# Designing a minibinder for a bacterial plasmid stabilization protein

This site on a bacterial plasmid stabilization protein mixes oily helical surface with charged side chains and the edge of a strand. How should a 92-residue minibinder cover the nonpolar patches while satisfying polar groups that would otherwise face water?

Target sequence: MPADKYQVRFLSIAEEDFTEIISFIAADNPTAAFAMANKIEKNLELLSENPNLGRIPREEEIRILGYRYLIVQNYLIFYTMEEKTIFVHRILHGARNYKTLL

Starting binder: LLDPDLYVSDPEVRRAWRELLEAIEELAAEGAREDVTQAAIDRVRAALARKNEASRGHPSPPLSMVRELAELLIEVGRIARAQERRERRARQ

Modelled complex:
Amino acid sequence: MPADKYQVRFLSIAEEDFTEIISFIAADNPTAAFAMANKIEKNLELLSENPNLGRIPREEEIRILGYRYLIVQNYLIFYTMEEKTIFVHRILHGARNYKTLL
Amino acid sequence: LLDPDLYVSDPEVRRAWRELLEAIEELAAEGAREDVTQAAIDRVRAALARKNEASRGHPSPPLSMVRELAELLIEVGRIARAQERRERRARQ
């Protein structure tokens, strides 16, 4: 029983982000879509074991809110931590202006 | 398997999930009969929108359930794109 792991929970908008990203990739390449889903899950498992793995944003307004992010290929996974829970807020393409979406 | 009754506590969110899964099941049944209608595709899209709206402000279900929904939506997308191609060819 992994008593020292953080729980990982999606906010509902991050759930939408996840399903939209996977569907977008699958339109051209279903195999790549499954691979991306696996990669995201693997990175979230690593995060559950080491919650400070994510990078700290440079933008002060995002940083003071407690955001960190992981990079998985072209996507950023934005999360916060509270007690023993990691809250995934958004999963966004790295080219987007994510400050307006947090 | 996806079971909203096991993992979704809010009754409104649970109902929205059930309606989505039922719409997906109906579309899959049309796909198996090779008789896909735009109405069934539209019902899935509308049910997904209602599930997303109802879910806002509530905890998401377990990641495994979210992952399974993503896989179902891959198949819905494949069916929808195939139907769009058939309709385009019929107009030419």

All structures and outcomes here are model predictions, so experiments might tell a different story. Each round alters the best design so far and is compared with it. Every swap is in the binder.

## Round 1

Q: Binder Glu71, in helix 3, rests against target Phe34. What does reversing its charge with E71R do?

A: The variant is predicted to bind worse and is dropped. Arg71 still meets Phe34, and new contacts appear elsewhere, so the contacts leave the loss unexplained.

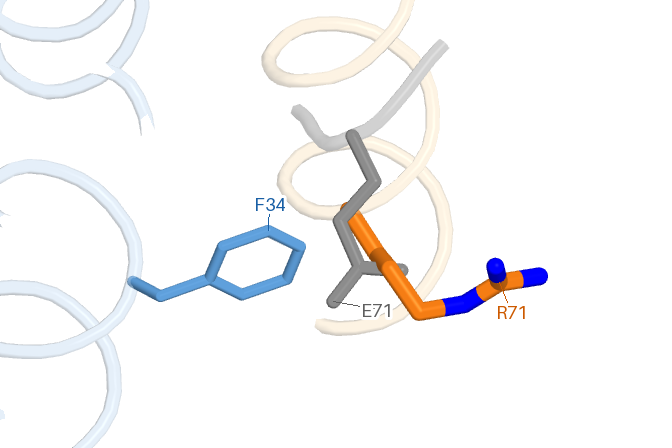
E71R beside target Phe34, with the old side chain gray, the new one orange and target residues blue. Here and below, any dashes link polar atoms that lie close in one sampled model; only those that persist from model to model count as bonds in the text.

## Round 2

Q: In helix 3, Ile74 nestles among target Ile22, Ala26, Ala33 and Phe34, while Arg81 touches target Ala27. How do I74F and R81W fare together?

A: They bring a large predicted loss and are discarded. No reliable complex emerges. The rings may be too bulky, but neither can be blamed individually.

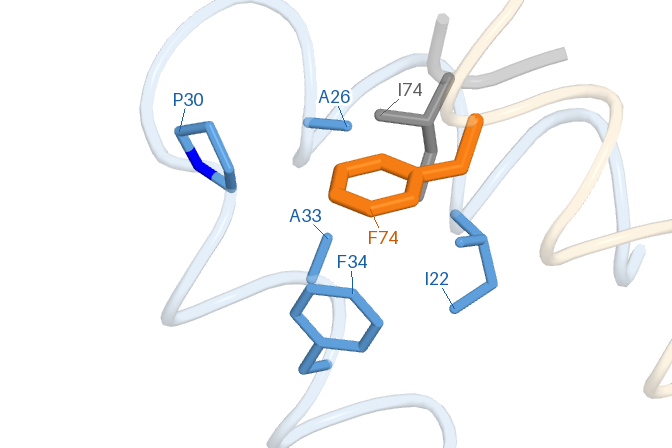
I74F with target Ile22, Ala26, Pro30, Ala33 and Phe34.

## Round 3

Q: Asn52, in helix 2, touches target Glu16. Arg67, in helix 3, contacts target Ala37, hydrogen-bonds to Asn38 and forms a salt bridge with Glu41. What follows from N52F and R67E?

A: The pair is predicted to bind far more weakly and is dropped. Phe52 reaches target Glu15, Glu16 and Thr19, while Glu67 sits close to Glu41. Repulsion between these acids probably contributes, though the swaps are not separated.

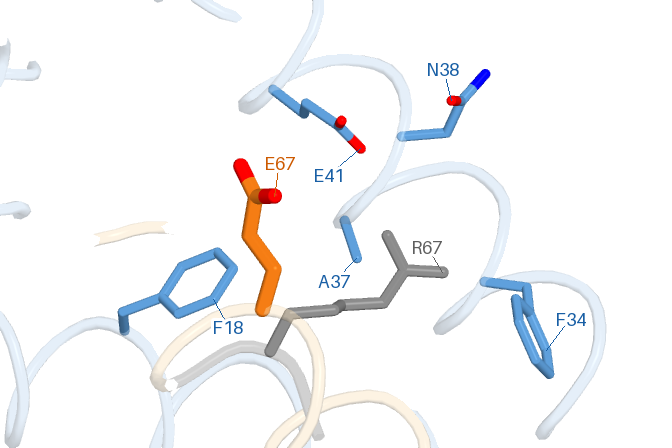
R67E with target Phe18, Phe34, Ala37, Asn38 and Glu41.

## Round 4

Q: Loop residue Pro61 grazes target Glu15, and Val66, in helix 3, lies against target Glu15 and Phe18. What about P61F with V66K?

A: Predicted binding is much worse, so neither stays. The binder's placement becomes uncertain. Burying a lysine charge against Phe18 could be costly, but the new ring may also matter.

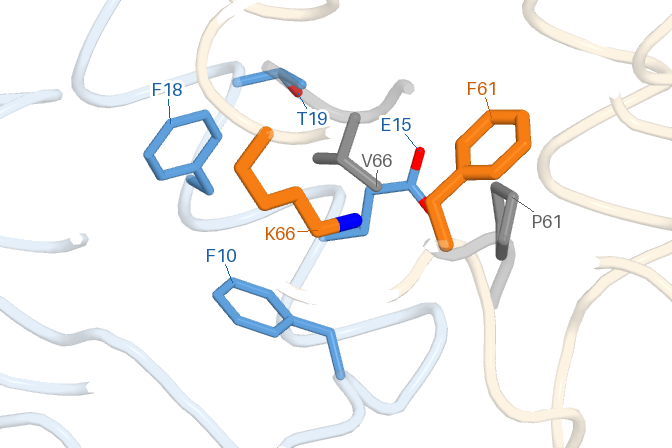
V66K and P61F with target Phe10, Glu15, Phe18 and Thr19.

## Round 5

Q: Ser60, in the loop, touches target Phe10 and hydrogen-bonds to Glu15. What happens with S60V?

A: The result is a predicted loss, and serine stays. Val60 contacts target Phe10 and Leu11 and makes a backbone hydrogen bond to Arg9, but the bond to Glu15 disappears. The hydroxyl seems more useful here than added nonpolar surface.

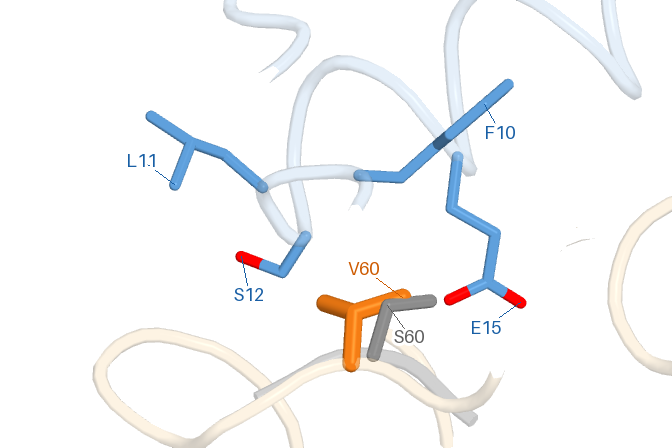
S60V with target Phe10, Leu11, Ser12 and Glu15.

## Round 6

Q: Leu63, in helix 3, leans on target Phe10, and Glu71 on target Phe34. How does L63M with E71I compare?

A: It is predicted to bind more weakly and is set aside. Met63 adds target Glu41 and Leu44, and Ile71 keeps Phe34, but binder Arg67 leaves target Ala37. Methionine's flexibility or the missing acid might be responsible.

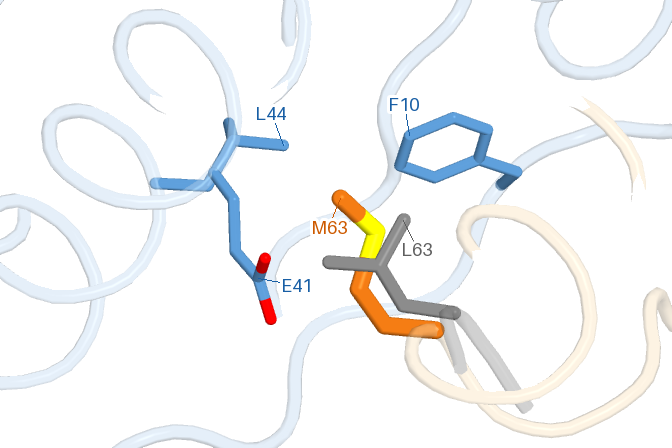
L63M with target Phe10, Glu41 and Leu44.

## Round 7

Q: Ser55, in helix 2, only brushes target Ser12, as Pro61 does target Glu15. What do S55A and P61L do?

A: This design is predicted to bind better and becomes the best design so far. Ala55 makes a backbone hydrogen bond to Ser12. Leu61 touches Glu15 and pairs its backbone with that of target Phe10. Binder Ser60 trades its Phe10 and Glu15 contacts for hydrogen bonds to target Arg9.

Proline lacks a backbone NH and restricts the chain, so replacing it plausibly lets the loop pair with the target's strand. Ala55 may share the credit.

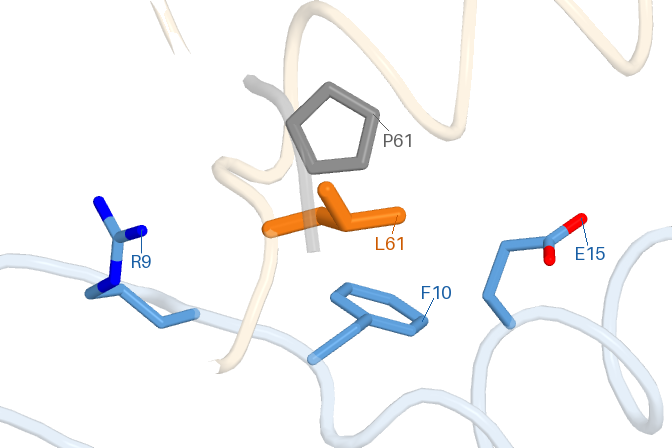
P61L with target Arg9, Phe10 and Glu15.

## Round 8

Q: Asn52 touches target Glu16, and Leu69, in helix 3, covers target Thr19. What is the effect of N52S and L69N?

A: A large predicted loss rules the pair out, and no dependable binding arrangement is found. Asparagine may cover Thr19 poorly and is less suited to helices than leucine, though Ser52 could contribute.

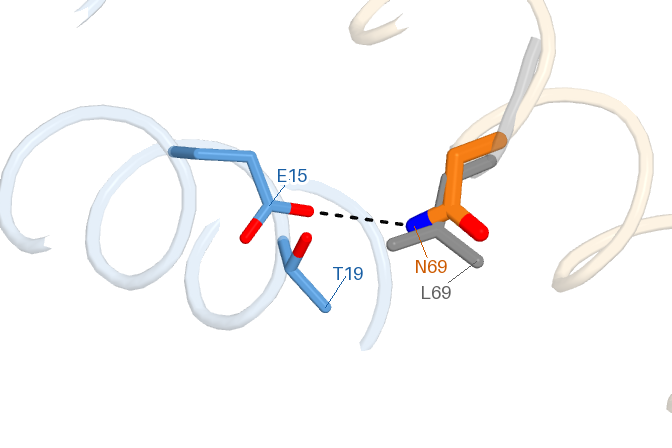
L69N with target Glu15 and Thr19.

## Round 9

Q: Arg67 still touches target Ala37 and bonds to Asn38 and Glu41. Where does R67I lead?

A: Predicted binding is about the same, so arginine remains. Ile67 rests against target Phe18 and Glu41. Nonpolar packing apparently makes up for the lost polar bonds, suggesting that the salt bridge is replaceable.

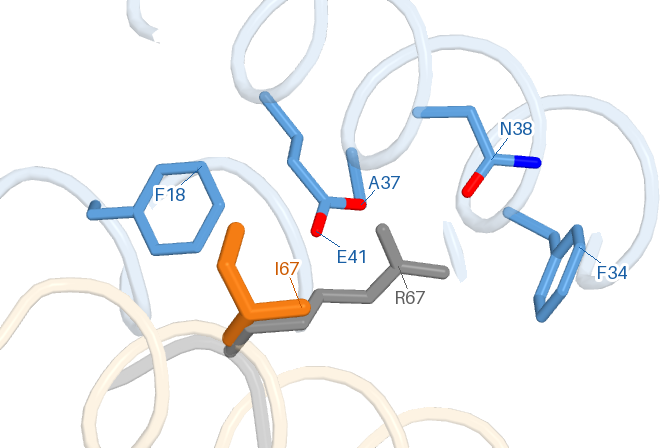
R67I with target Phe18, Phe34, Ala37, Asn38 and Glu41.

## Round 10

Q: Loop residue Pro62 skims target Val8 and Arg9, while Arg67 engages target Ala37, Asn38 and Glu41. How do P62W and R67Y perform?

A: The variant is predicted to bind far worse and is abandoned. Its position on the target is unresolved. Either ring could crowd the interface, or losing Pro62 could reshape the loop.

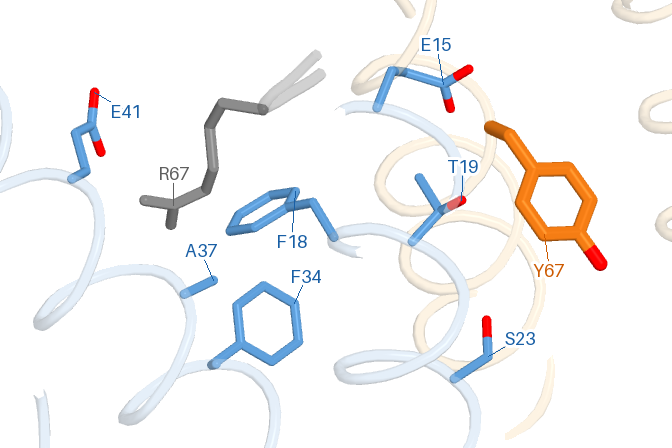
R67Y, laid onto the earlier design's pose, with target Glu15, Phe18, Thr19, Ser23, Phe34, Ala37 and Glu41.

## Round 11

Q: Leu63 now contacts target Val8, Phe10 and Leu44, and its backbone hydrogen-bonds to that of Val8. What does L63I change?

A: Predicted binding is essentially unchanged, and leucine is retained. Ile63 keeps that packing and adds target Glu41, but lacks the backbone bond. This patch seems to accept either branched shape.

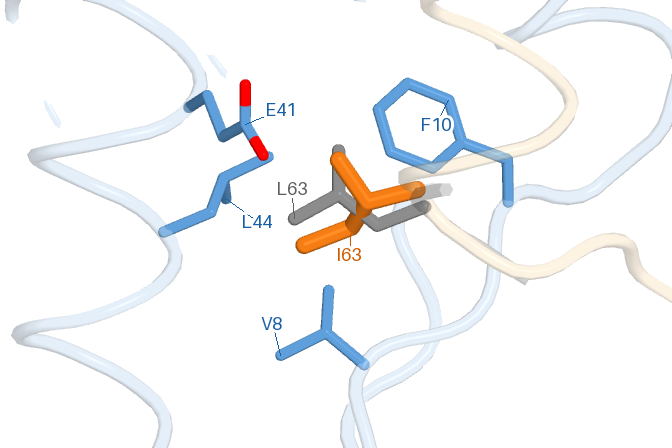
L63I with target Val8, Phe10, Glu41 and Leu44.

## Round 12

Q: Trp17, in helix 1, has only glancing contact with target Glu15, and Leu69 covers target Thr19. What comes of W17Q and L69K?

A: They are predicted to bind much more weakly and are not kept. No trustworthy complex is obtained. As in round 8, a polar residue at 69 may be at fault, but removing tryptophan could also unsettle the binder's fold.

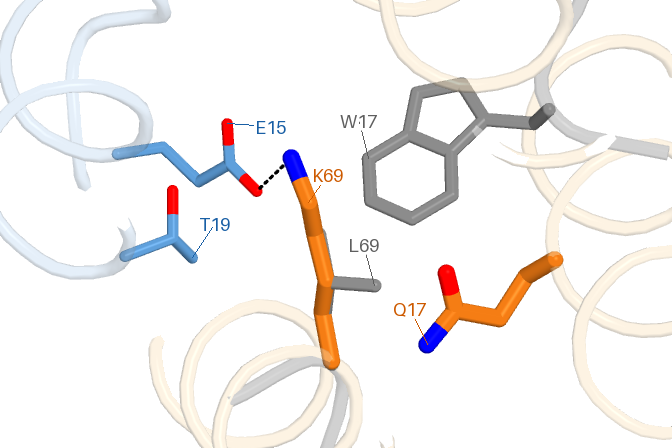
L69K and W17Q with target Glu15 and Thr19.

## Round 13

Q: Glu71 still rests on target Phe34. What does shortening it with E71D do?

A: It gives a predicted gain and joins the best design so far. Asp71 hardly reaches Phe34, while binder Arg67 now packs against target Asn38 and Glu41. Some contacts vanish, including Ala55's bond to target Ser12 and Ile74's contact with target Ala26. A shorter acid may let the helix settle differently, though the contacts only partly explain the gain.

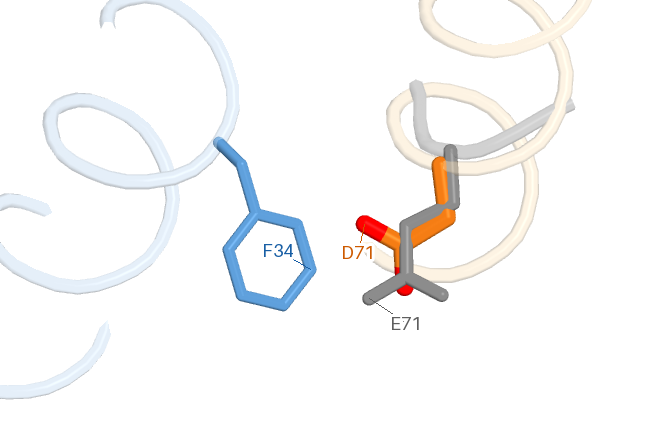
E71D beside target Phe34.

## Round 14

Q: Leu61 pairs its backbone with target Phe10, and Ile74 sits among target Ile22, Pro30, Ala33 and Phe34. What results from L61F and I74F?

A: Binding is predicted to be worse, and both are dropped. Phe61 keeps the backbone bond and touches target Ser12 and Glu15. Phe74 gains Ala26 but loses Ile22 and Phe34, and binder Ala70 also leaves Ile22. A poorly fitting ring at 74 would be consistent with round 2, although it is never tested alone.

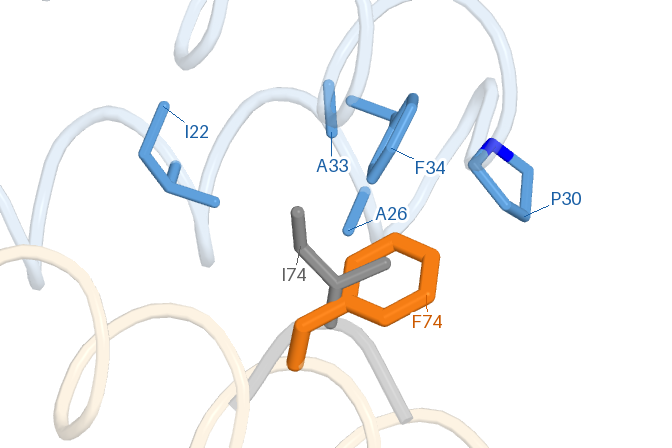
I74F with target Ile22, Ala26, Pro30, Ala33 and Phe34.

## Round 15

Q: Leu61 holds its backbone bond to target Phe10. How does L61E fare?

A: The predicted loss is large, so leucine stays. Glu61 preserves the backbone bond but brings its charge close to target Glu15. Repulsion is the likely cause.

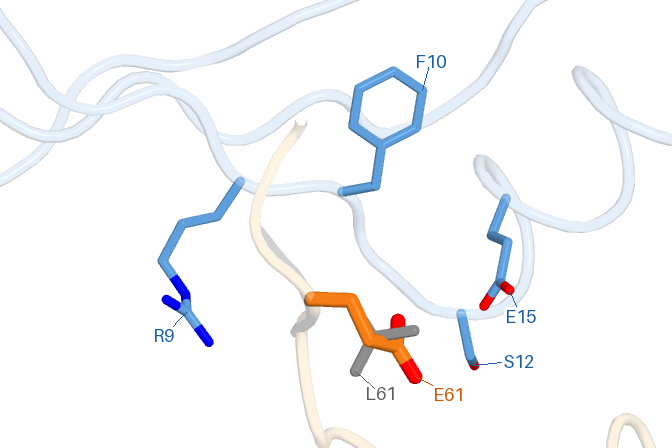
L61E with target Arg9, Phe10, Ser12 and Glu15.

## Round 16

Q: Asn52 touches target Glu16, and loop residue Arg56 forms a salt bridge with the same acid. What do N52S and R56H do?

A: The pair is predicted to bind worse and is left behind. Ser52 still touches Glu16, but His56 merely grazes target Ser12. The lost salt bridge probably matters, since histidine is shorter and mostly uncharged, though Ser52 may play a part.

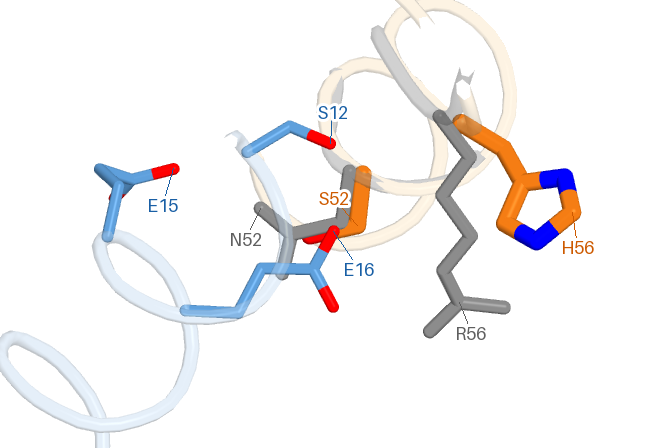
N52S and R56H with target Ser12, Glu15 and Glu16.

## The final design

The overall best comes from round 13 and carries S55A, P61L and E71D. It is predicted to bind far more tightly than the start, with a confidently modelled interface.

Final binder: LLDPDLYVSDPEVRRAWRELLEAIEELAAEGAREDVTQAAIDRVRAALARKNEAARGHPSLPLSMVRELADLLIEVGRIARAQERRERRARQ

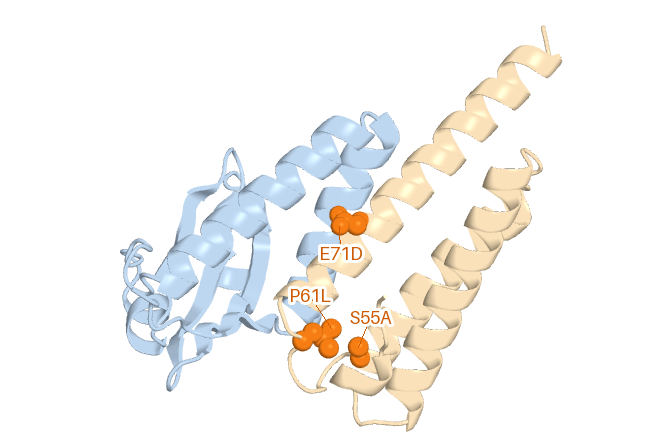
The final complex, with the target pale blue, the binder pale orange and side chains that differ from the start as orange spheres.

## What this target wants

The predictions favor a binder loop that pairs with the target's strand. Binder Ser60 hydrogen-bonds to target Arg9, and the backbones of Leu61 and Leu63 bond to target Phe10 and Val8. Leucine suits position 61, and leucine or isoleucine suits 63.

Along helix 3, the favored design keeps aliphatic side chains: Val66 and Ala70 against target Phe18, Leu69 and Leu73 over target Thr19, and Ile74 between target Ile22 and Phe34. Position 67 accepts arginine or isoleucine, and aspartate does best of the residues tried at 71. Binder Lys51 and Arg56 supply positive partners for target Glu15 and Glu16.

The predictions argue against an acid at 61 and against valine at 60 in the starting loop. Less certainly, because the swaps come in pairs, they disfavor an acid at 67, polar residues at 66 or 69, histidine at 56 and an aromatic ring at 74.